# Swaps in a minibinder against ribosomal RNA large subunit methyltransferase H

The target was ribosomal RNA large subunit methyltransferase H from *Chromobacterium violaceum*.

Target sequence: MKITILAVGTKMPRWVDEAYTDYAKRFGRDITLELKEIKPEKRGGGVTAEKGIAAEHERLIAAIPPRARLVVMDERGKNWTSVKLAEGLKEWMAGGGDVVFVIGGADGLSAELKQRADVLLQLSAMTLPHGMVRVMLAEQIYRAYSILNNHPYHRE

Starting binder: HHHERSVRNMPKEDKKLARLTMRVFMGYIREAKEDGDDKKMKQLKKLLKKKLRDDVISDEEEYNMFVKLINNNGSDEDVDELFDYL

This is the structural model for those sequences.
């Protein structure tokens, strides 16, 4: 199974990229975790937050594989425990097909994309720095994977 | 013996991952301070302490070492020193 993180934002600090890559390397042959960065739309010069979100939406939609399970990261989404995420991951692996997690830019995601999602999830009720979201998401997916494989990374 | 959670008892590769994750969190905490955004800084500190307590560390002495690091806006070198000690 391939899990893809679609994240709006490029040119992250090296230590953000290093942390993400270390999580991604830890998955076994049954899961491939990859990151696809989506170019953010610049704000200003007549480009409002709404217009920027719409442009980013078009880029995100173009990158979502057909028939992939769509999980949208949103601060108002469901607050799953690590165990609940592990149950979700197990179900998705059993169903076959790929999973896509979407992380929006500074102004968030379009309402249309959120409505299309199979699941809306939060990492925190608080707004997080963009580079932190992708690292935290990778860590949470790895923790869920560790639960399924009874790895001591997560003890419950 | 599998029921206590601590960084000290993590497998080597998991400890490396925890170290890098701590650098990321502390990097953003320091950035919020440098920006003068005290509310964001405090929110990030609270989130990190909660995550460590809930998911990572049950040992009180070790947890207090991480709380001290967080409260003092620990640098990458401070993070490394703590992980090298553990």
């Amino acid at each position: 199974m391939k899990i893809t993180i679609l994240a709006v934002g490029t040119k992250m600090p090296r230590w953000v990229d290093e942390a993400y890559t270390d999580y991604a390397k830890r998955f076994g042959r049954d899961i491939t975790l990859e990151l696809k960065e989506i170019k953010p739309e610049k704000r200003g010069g007549g480009v409002t937050a709404e217009k920027g979100i719409a442009a980013e939406h078009e880029r995100l939609i173009a990158a979502i594989p057909p028939r992939a399970r769509l999980v949208v990261m949103d601060e108002r989404g469901k607050n799953w425990t690590s165990v609940k995420l592990a149950e979700g991951l197990k179900e998705w692996m059993a169903g076959g097909g790929d999973v896509v997690f979407v992380i929006g830019g500074a102004d968030g995601l379009s309402a249309e994309l959120k409505q299309r999602a199979d699941v809306l999830l939060q990492l925190s009720a608080m707004t997080l720095p963009h580079g932190m979201v992708r690292v935290m998401l990778a860590e949470q997916i790895y923790r869920a994977y560790s639960i399924l494989n009874n790895h001591p990374y997560h003890r419950e | 013996h599998h029921h206590e959670r601590s960084v000290r008892n993590m497998p080597k590769e998991d400890k490396k991952l925890a170290r890098l994750t701590m650098r990321v969190f502390m990097g953003y905490i320091r950035e919020a301070k440098e920006d003068g955004d005290d509310k964001k800084m405090k929110q990030l500190k609270k989130l990190l302490k909660k995550k460590l307590r809930d998911d990572v560390i049950s040992d009180e002495e070790e947890y207090n070492m991480f709380v001290k690091l967080i409260n003092n806006n620990g640098s990458d070198e401070d993070v490394d020193e703590l992980f090298d000690y553990l």

None of these binders was made or assayed, and all structures and binding effects are predictions.

## 1. L17V

For target binding, L17V was predicted to be beneficial, and this mutant became the current lead. In binder helix 1, the shorter valine kept leucine's contacts with target Asp22, Tyr23 and Arg26 but no longer reached Tyr142. Binder Glu13 also lost its salt bridge to target Arg26, so the contacts did not explain the gain.

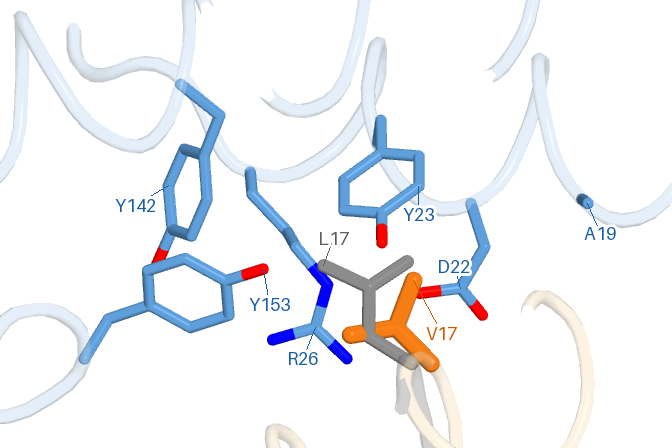
L17V near target Asp22, Tyr23, Arg26 and Tyr142, with the old side chain gray, the new one orange and target residues blue. Each close-up shows one of several predicted models, with close polar atoms joined by dashes; the discussion ignores those that don't recur across predictions.

## 2. T21F

T21F was computed to be strongly unfavorable. Binder Thr21, in helix 1, had hydrogen-bonded to target Tyr23, and the mutant could not be placed reliably. Phenylalanine's bulk and lack of a hydroxyl were plausible causes.

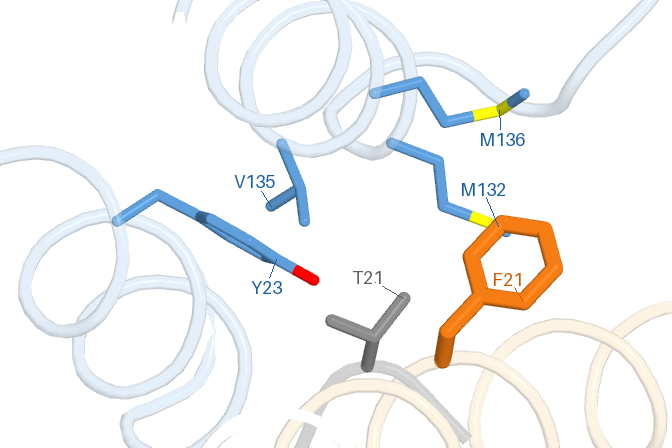
T21F with target Tyr23, Met132, Val135 and Met136.

## 3. P11W + K16R + T21F

With P11W + K16R + T21F, much looser binding was predicted, and no dependable complex emerged. Binder Pro11, in the N-terminal loop, had grazed target Pro152, while binder Lys16 had paired with target Asp22. T21F could have accounted for the loss alone, leaving the other swaps unjudged.

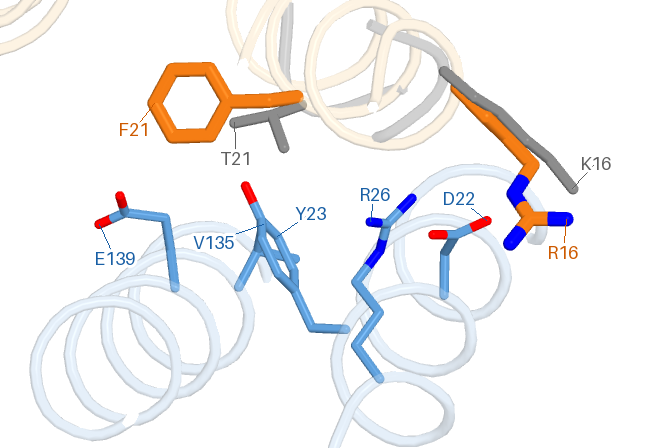
T21F and K16R overlaid on the earlier pose, near target Asp22 and Tyr23.

## 4. R5A + Y28F + D55S

In binding terms, R5A + Y28F + D55S was modelled as detrimental, with an uncertain placement. Binder Arg5 and Asp55 had touched target Arg155 and Arg143, respectively. In helix 1, binder Tyr28 had nestled among target Trp15, Val16, Pro129, Gly131 and Met132, making a hydrogen bond to the Gly131 backbone that phenylalanine cannot form. No swap could be singled out.

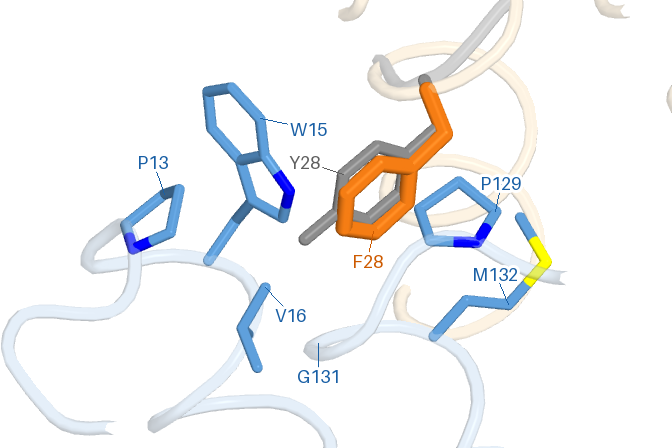
Y28F among target Trp15, Val16, Pro129, Gly131 and Met132.

## 5. D14Y

D14Y was predicted to be highly unfavorable. Binder Asp14, in helix 1, had formed a salt bridge with target Arg26 and rested against Tyr153. The mutant had no credible binding geometry, suggesting that a large neutral ring could not replace the compact carboxylate.

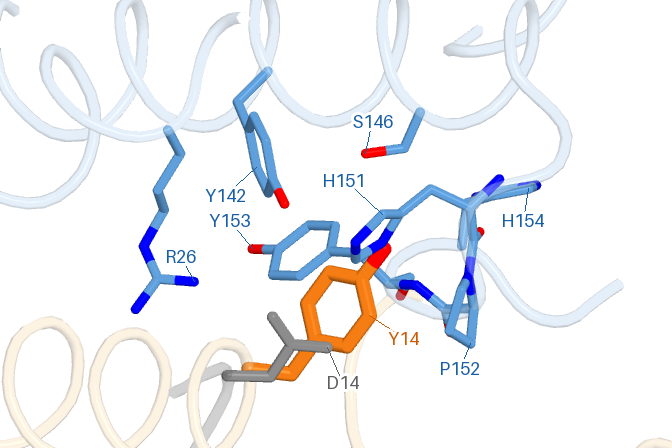
D14Y overlaid on the earlier pose, near target Arg26, Tyr142 and Tyr153.

## 6. P11D + G27K + R53K

Introducing P11D + G27K + R53K gave much tighter predicted binding, and this mutant became the current lead. Binder Lys27, in helix 1, lay against target Trp15, where glycine had made no lasting contact. Binder Asp11 brushed target His151 instead of Pro152, and position 53 still made no consistent contact. Binder Glu13 regained its salt bridge to target Arg26, and binder Asp14 its hydrogen bond to target Tyr142. Covering the tryptophan with lysine's aliphatic stem may have helped, but no swap was isolated.

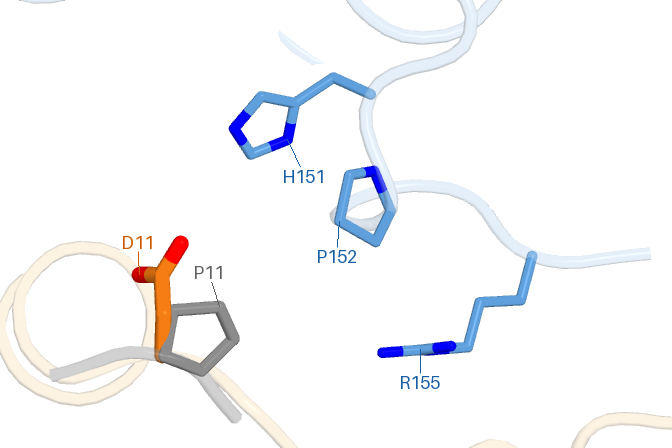
P11D near target His151, Pro152 and Arg155.

## 7. T21F

On the new lead, T21F was again computed to be strongly detrimental to binding. The ring contacted target Tyr23, Met136 and Glu139, but threonine's hydrogen bond was gone, as was the salt bridge from binder Asp14 to target Arg26. Added nonpolar surface apparently did not compensate.

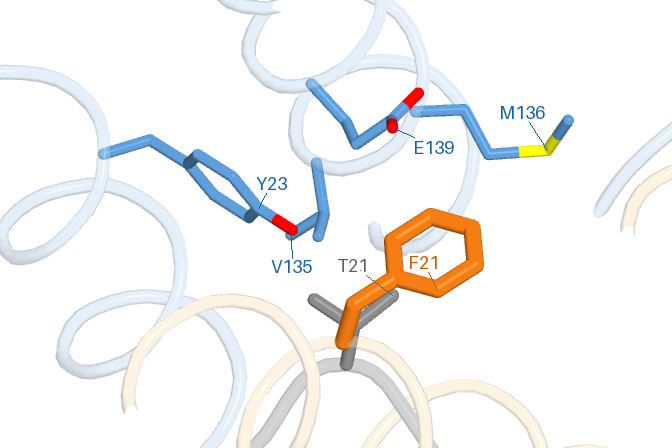
T21F against target Tyr23, Met136 and Glu139.

## 8. E13K + T21G + L44M

E13K + T21G + L44M was modelled as very unfavorable, with no trustworthy placement. E13K reversed a charge paired with target Arg26, and T21G removed the hydroxyl bonded to target Tyr23. L44M altered a helix 2 residue touching target Met126, Pro129 and Met132. Their separate effects were unresolved.

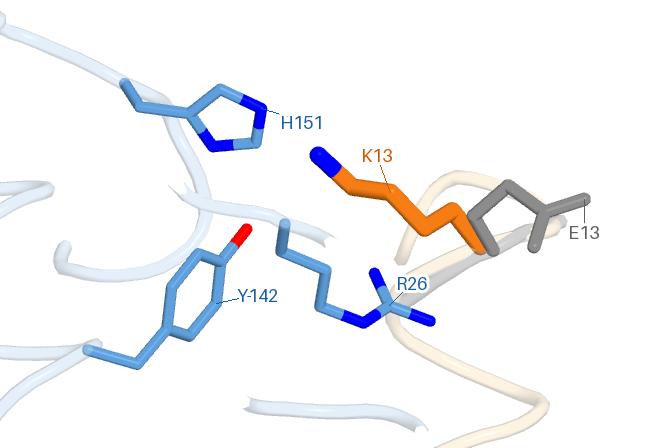
E13K overlaid on the earlier pose, near target Arg26, Tyr142 and His151.

## 9. L47W

With L47W, much looser binding was expected. In helix 2, binder Leu47 had fitted against target Ser124, Met126, Leu128 and Met136. Tryptophan gave up Met126 and Leu128, reached Met132, and shifted the binder, which lost distant polar links to target Arg26 and Tyr142. The indole was probably too large for this patch.

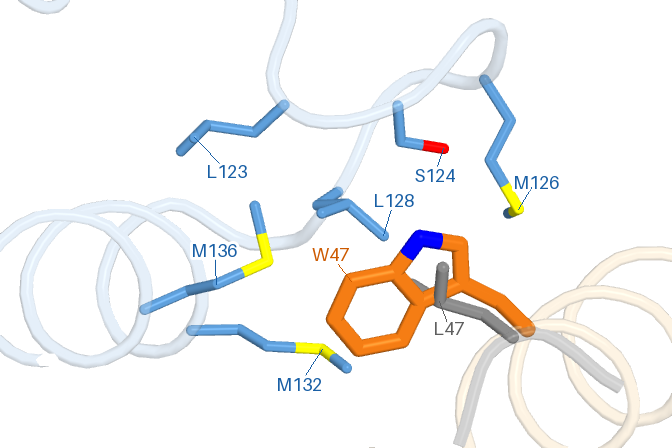
L47W among target Ser124, Met126, Leu128, Met132 and Met136.

## 10. E31M

As far as target binding went, E31M was predicted to be detrimental. Binder Glu31, in helix 1, had no persistent target partner. Methionine reached target Trp15, while binder Lys40 lost contact with target Pro129. These small changes did not clearly explain the decline.

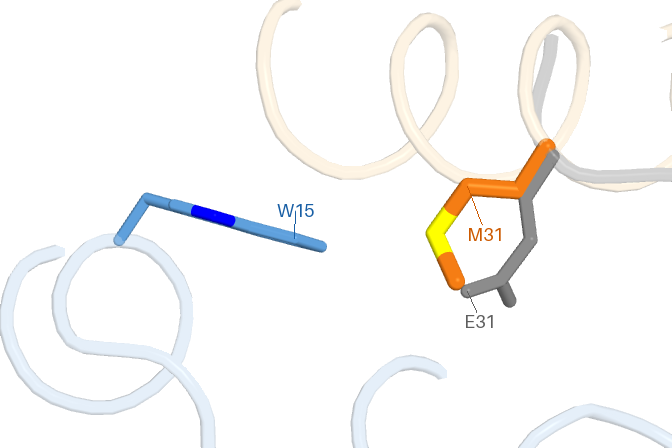
E31M beside target Trp15.

## 11. E13D + K27F + Y28F

E13D + K27F + Y28F was computed to be strongly unfavorable, and the complex was poorly defined. The swaps shortened the acid paired with target Arg26, replaced the lysine on target Trp15 with a ring, and removed the hydroxyl bonded to target Gly131. Y28F had now featured in two setbacks, but never alone.

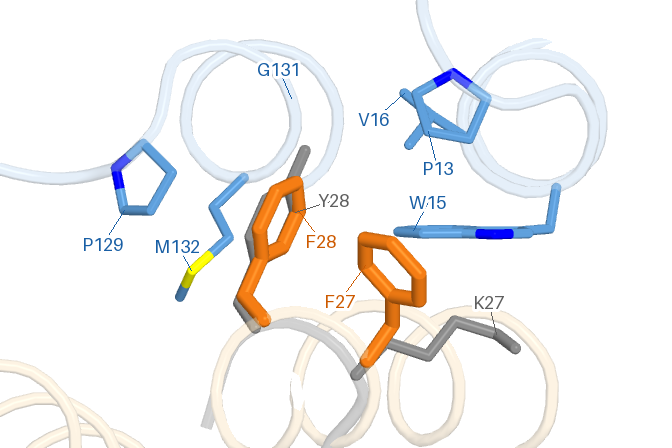
Y28F and K27F near target Trp15, Val16, Pro129 and Gly131.

## 12. D14E + K27E + L47F

Introducing D14E + K27E + L47F led to much looser predicted binding and no reliable arrangement. D14E lengthened the acid engaging target Arg26 and Tyr142, while K27E reversed the charge beside target Trp15. L47F may have crowded the patch around target Leu128, as tryptophan seemed to, although any of these swaps could have been responsible.

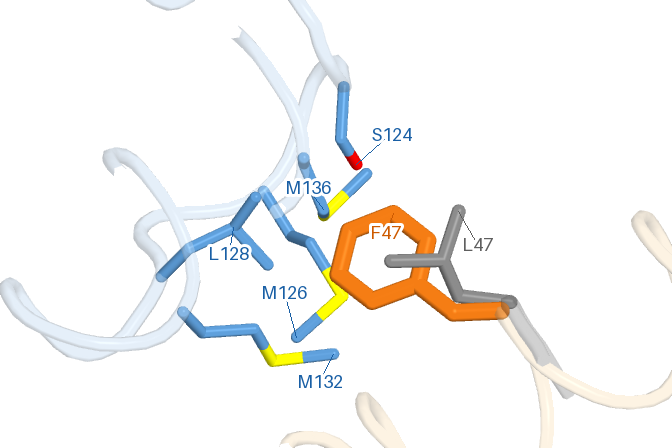
L47F overlaid on the earlier pose, near target Ser124, Met126, Leu128 and Met136.

## 13. A18F + L20R

For binding, A18F + L20R was modelled as beneficial, and this mutant became the current lead. In binder helix 1, Phe18 reached target Tyr153, which alanine had not engaged. Binder Arg20 kept leucine's contacts with target Glu18, Ala19 and Asp22 and added salt bridges to both acids. Aromatic contact and charge pairing could each have contributed.

Binder Asp11 took over from Glu13 in pairing with target Arg26, and binder Tyr28 lost its hydrogen bond to target Gly131. Neither lost interaction therefore seemed essential.

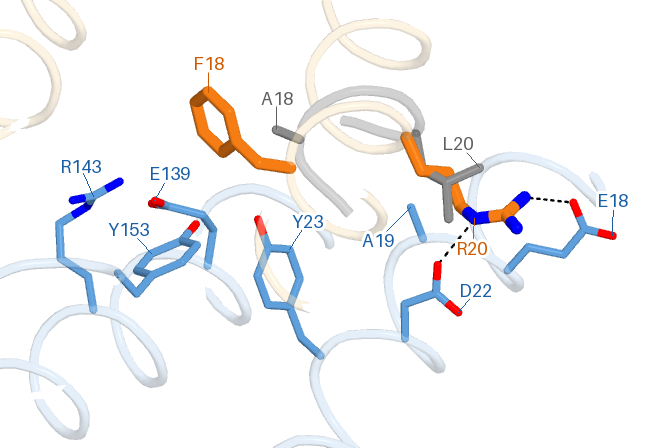
L20R and A18F with target Glu18, Ala19, Asp22 and Tyr153.

## 14. V24I

V24I was predicted to be highly unfavorable. Binder Val24, in helix 1, had sat against target Trp15 and Val135, and the mutant could not be positioned with confidence. The site seemingly had no room for even one extra carbon.

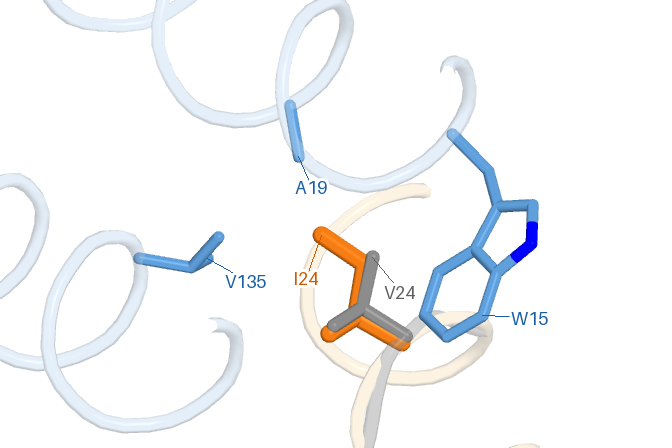
V24I overlaid on the earlier pose, near target Trp15, Ala19 and Val135.

## 15. F18M + L47V + D55E

With F18M + L47V + D55E, predicted binding held roughly steady, and the current lead was retained. Binder Met18 still touched target Tyr153, and binder Val47 kept target Ser124 and Leu128 while adding Met126. In helix 2, binder Glu55 preserved aspartate's hydrogen bonds to target Ser82 and Arg143, gaining Gln140 but losing His154. Binder Lys51 gained a salt bridge to target Glu139, while binder Arg5 lost one to target Glu156. Gains and losses may have cancelled.

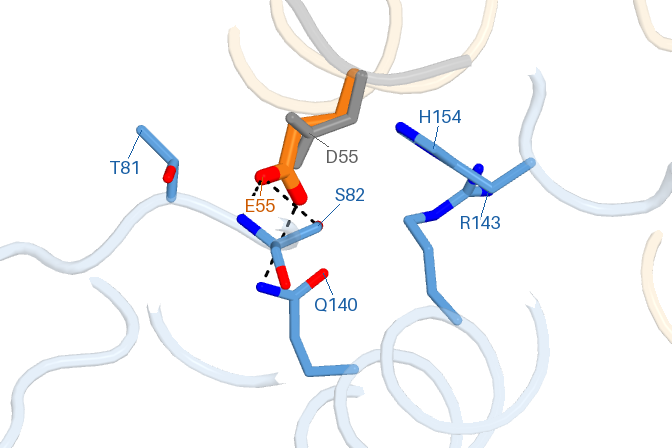
D55E with target Ser82, Gln140, Arg143 and His154.

## 16. R20W + K27I

In binding terms, R20W + K27I was computed to be strongly detrimental, leaving the bound geometry uncertain. Tryptophan could not reproduce arginine's salt bridges to target Glu18 and Asp22, and branched isoleucine replaced the flexible lysine on target Trp15. Either swap could have driven the loss.

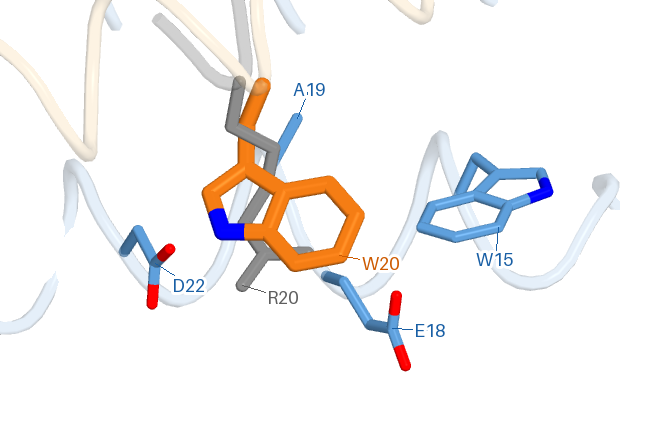
R20W near target Trp15, Glu18, Ala19 and Asp22.

## 17. R5K + V17R + K27N

R5K + V17R + K27N was modelled as very unfavorable. Binder Lys5 lost arginine's contacts with target His154 and Glu156, although binder Asn27 still touched target Trp15. Binder Arg17 kept valine's neighbors but brought positive charge close to target Arg26, and binder Phe18 lost target Tyr153. Repulsion was a plausible contributor, but was not isolated.

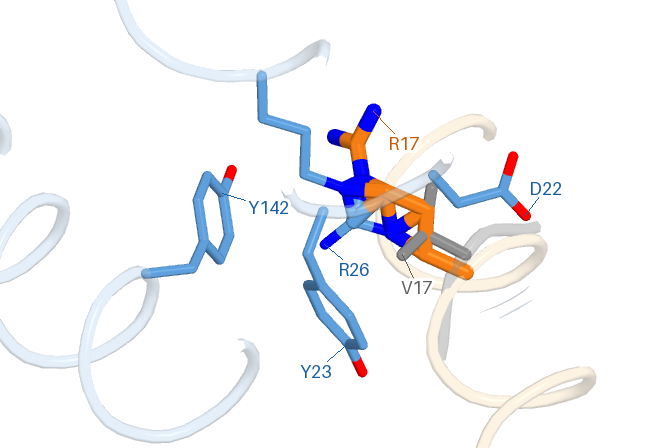
V17R with target Asp22, Tyr23, Arg26 and Tyr142.

## The best design and the target's preferences

Mutant 13 was the best overall, carrying P11D + L17V + A18F + L20R + G27K + R53K. Its interface was modelled with confidence, and its predicted binding far exceeded that of the starting design.

Final binder: HHHERSVRNMDKEDKKVFRRTMRVFMKYIREAKEDGDDKKMKQLKKLLKKKLKDDVISDEEEYNMFVKLINNNGSDEDVDELFDYL

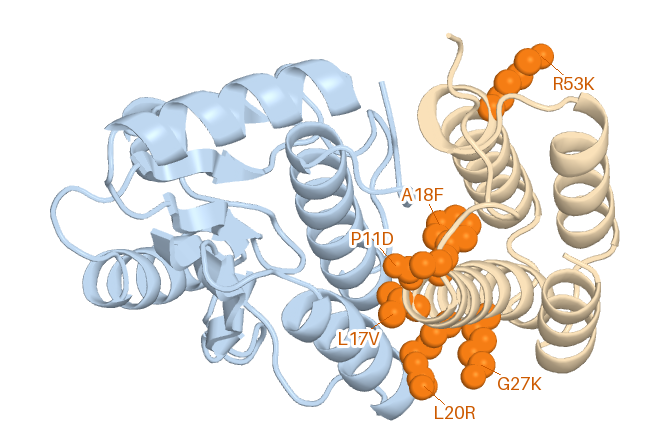
The final complex, with the target pale blue, the binder pale orange and side chains that differ from the start as orange spheres.

The predictions favored compact side chains along binder helix 1: Asp14 at target Arg26 and Tyr142, Val17 beside it, Thr21 bonded to target Tyr23, and Val24 against target Trp15 and Val135. Binder Phe25, Tyr28, Leu44 and Leu47 covered the largely nonpolar surface around target Leu128 and Met132, while an acid at binder position 55 bonded to target Ser82.

On evidence from combined swaps only, they also favored binder Asp11 near target Arg26, Phe18 on target Tyr153, Arg20 at target Glu18 and Asp22, and Lys27 on target Trp15.

They disfavored aromatic rings at binder positions 14 and 21, isoleucine at 24, methionine at 31, tryptophan at 47 and, more tentatively, positive charge facing target Arg26.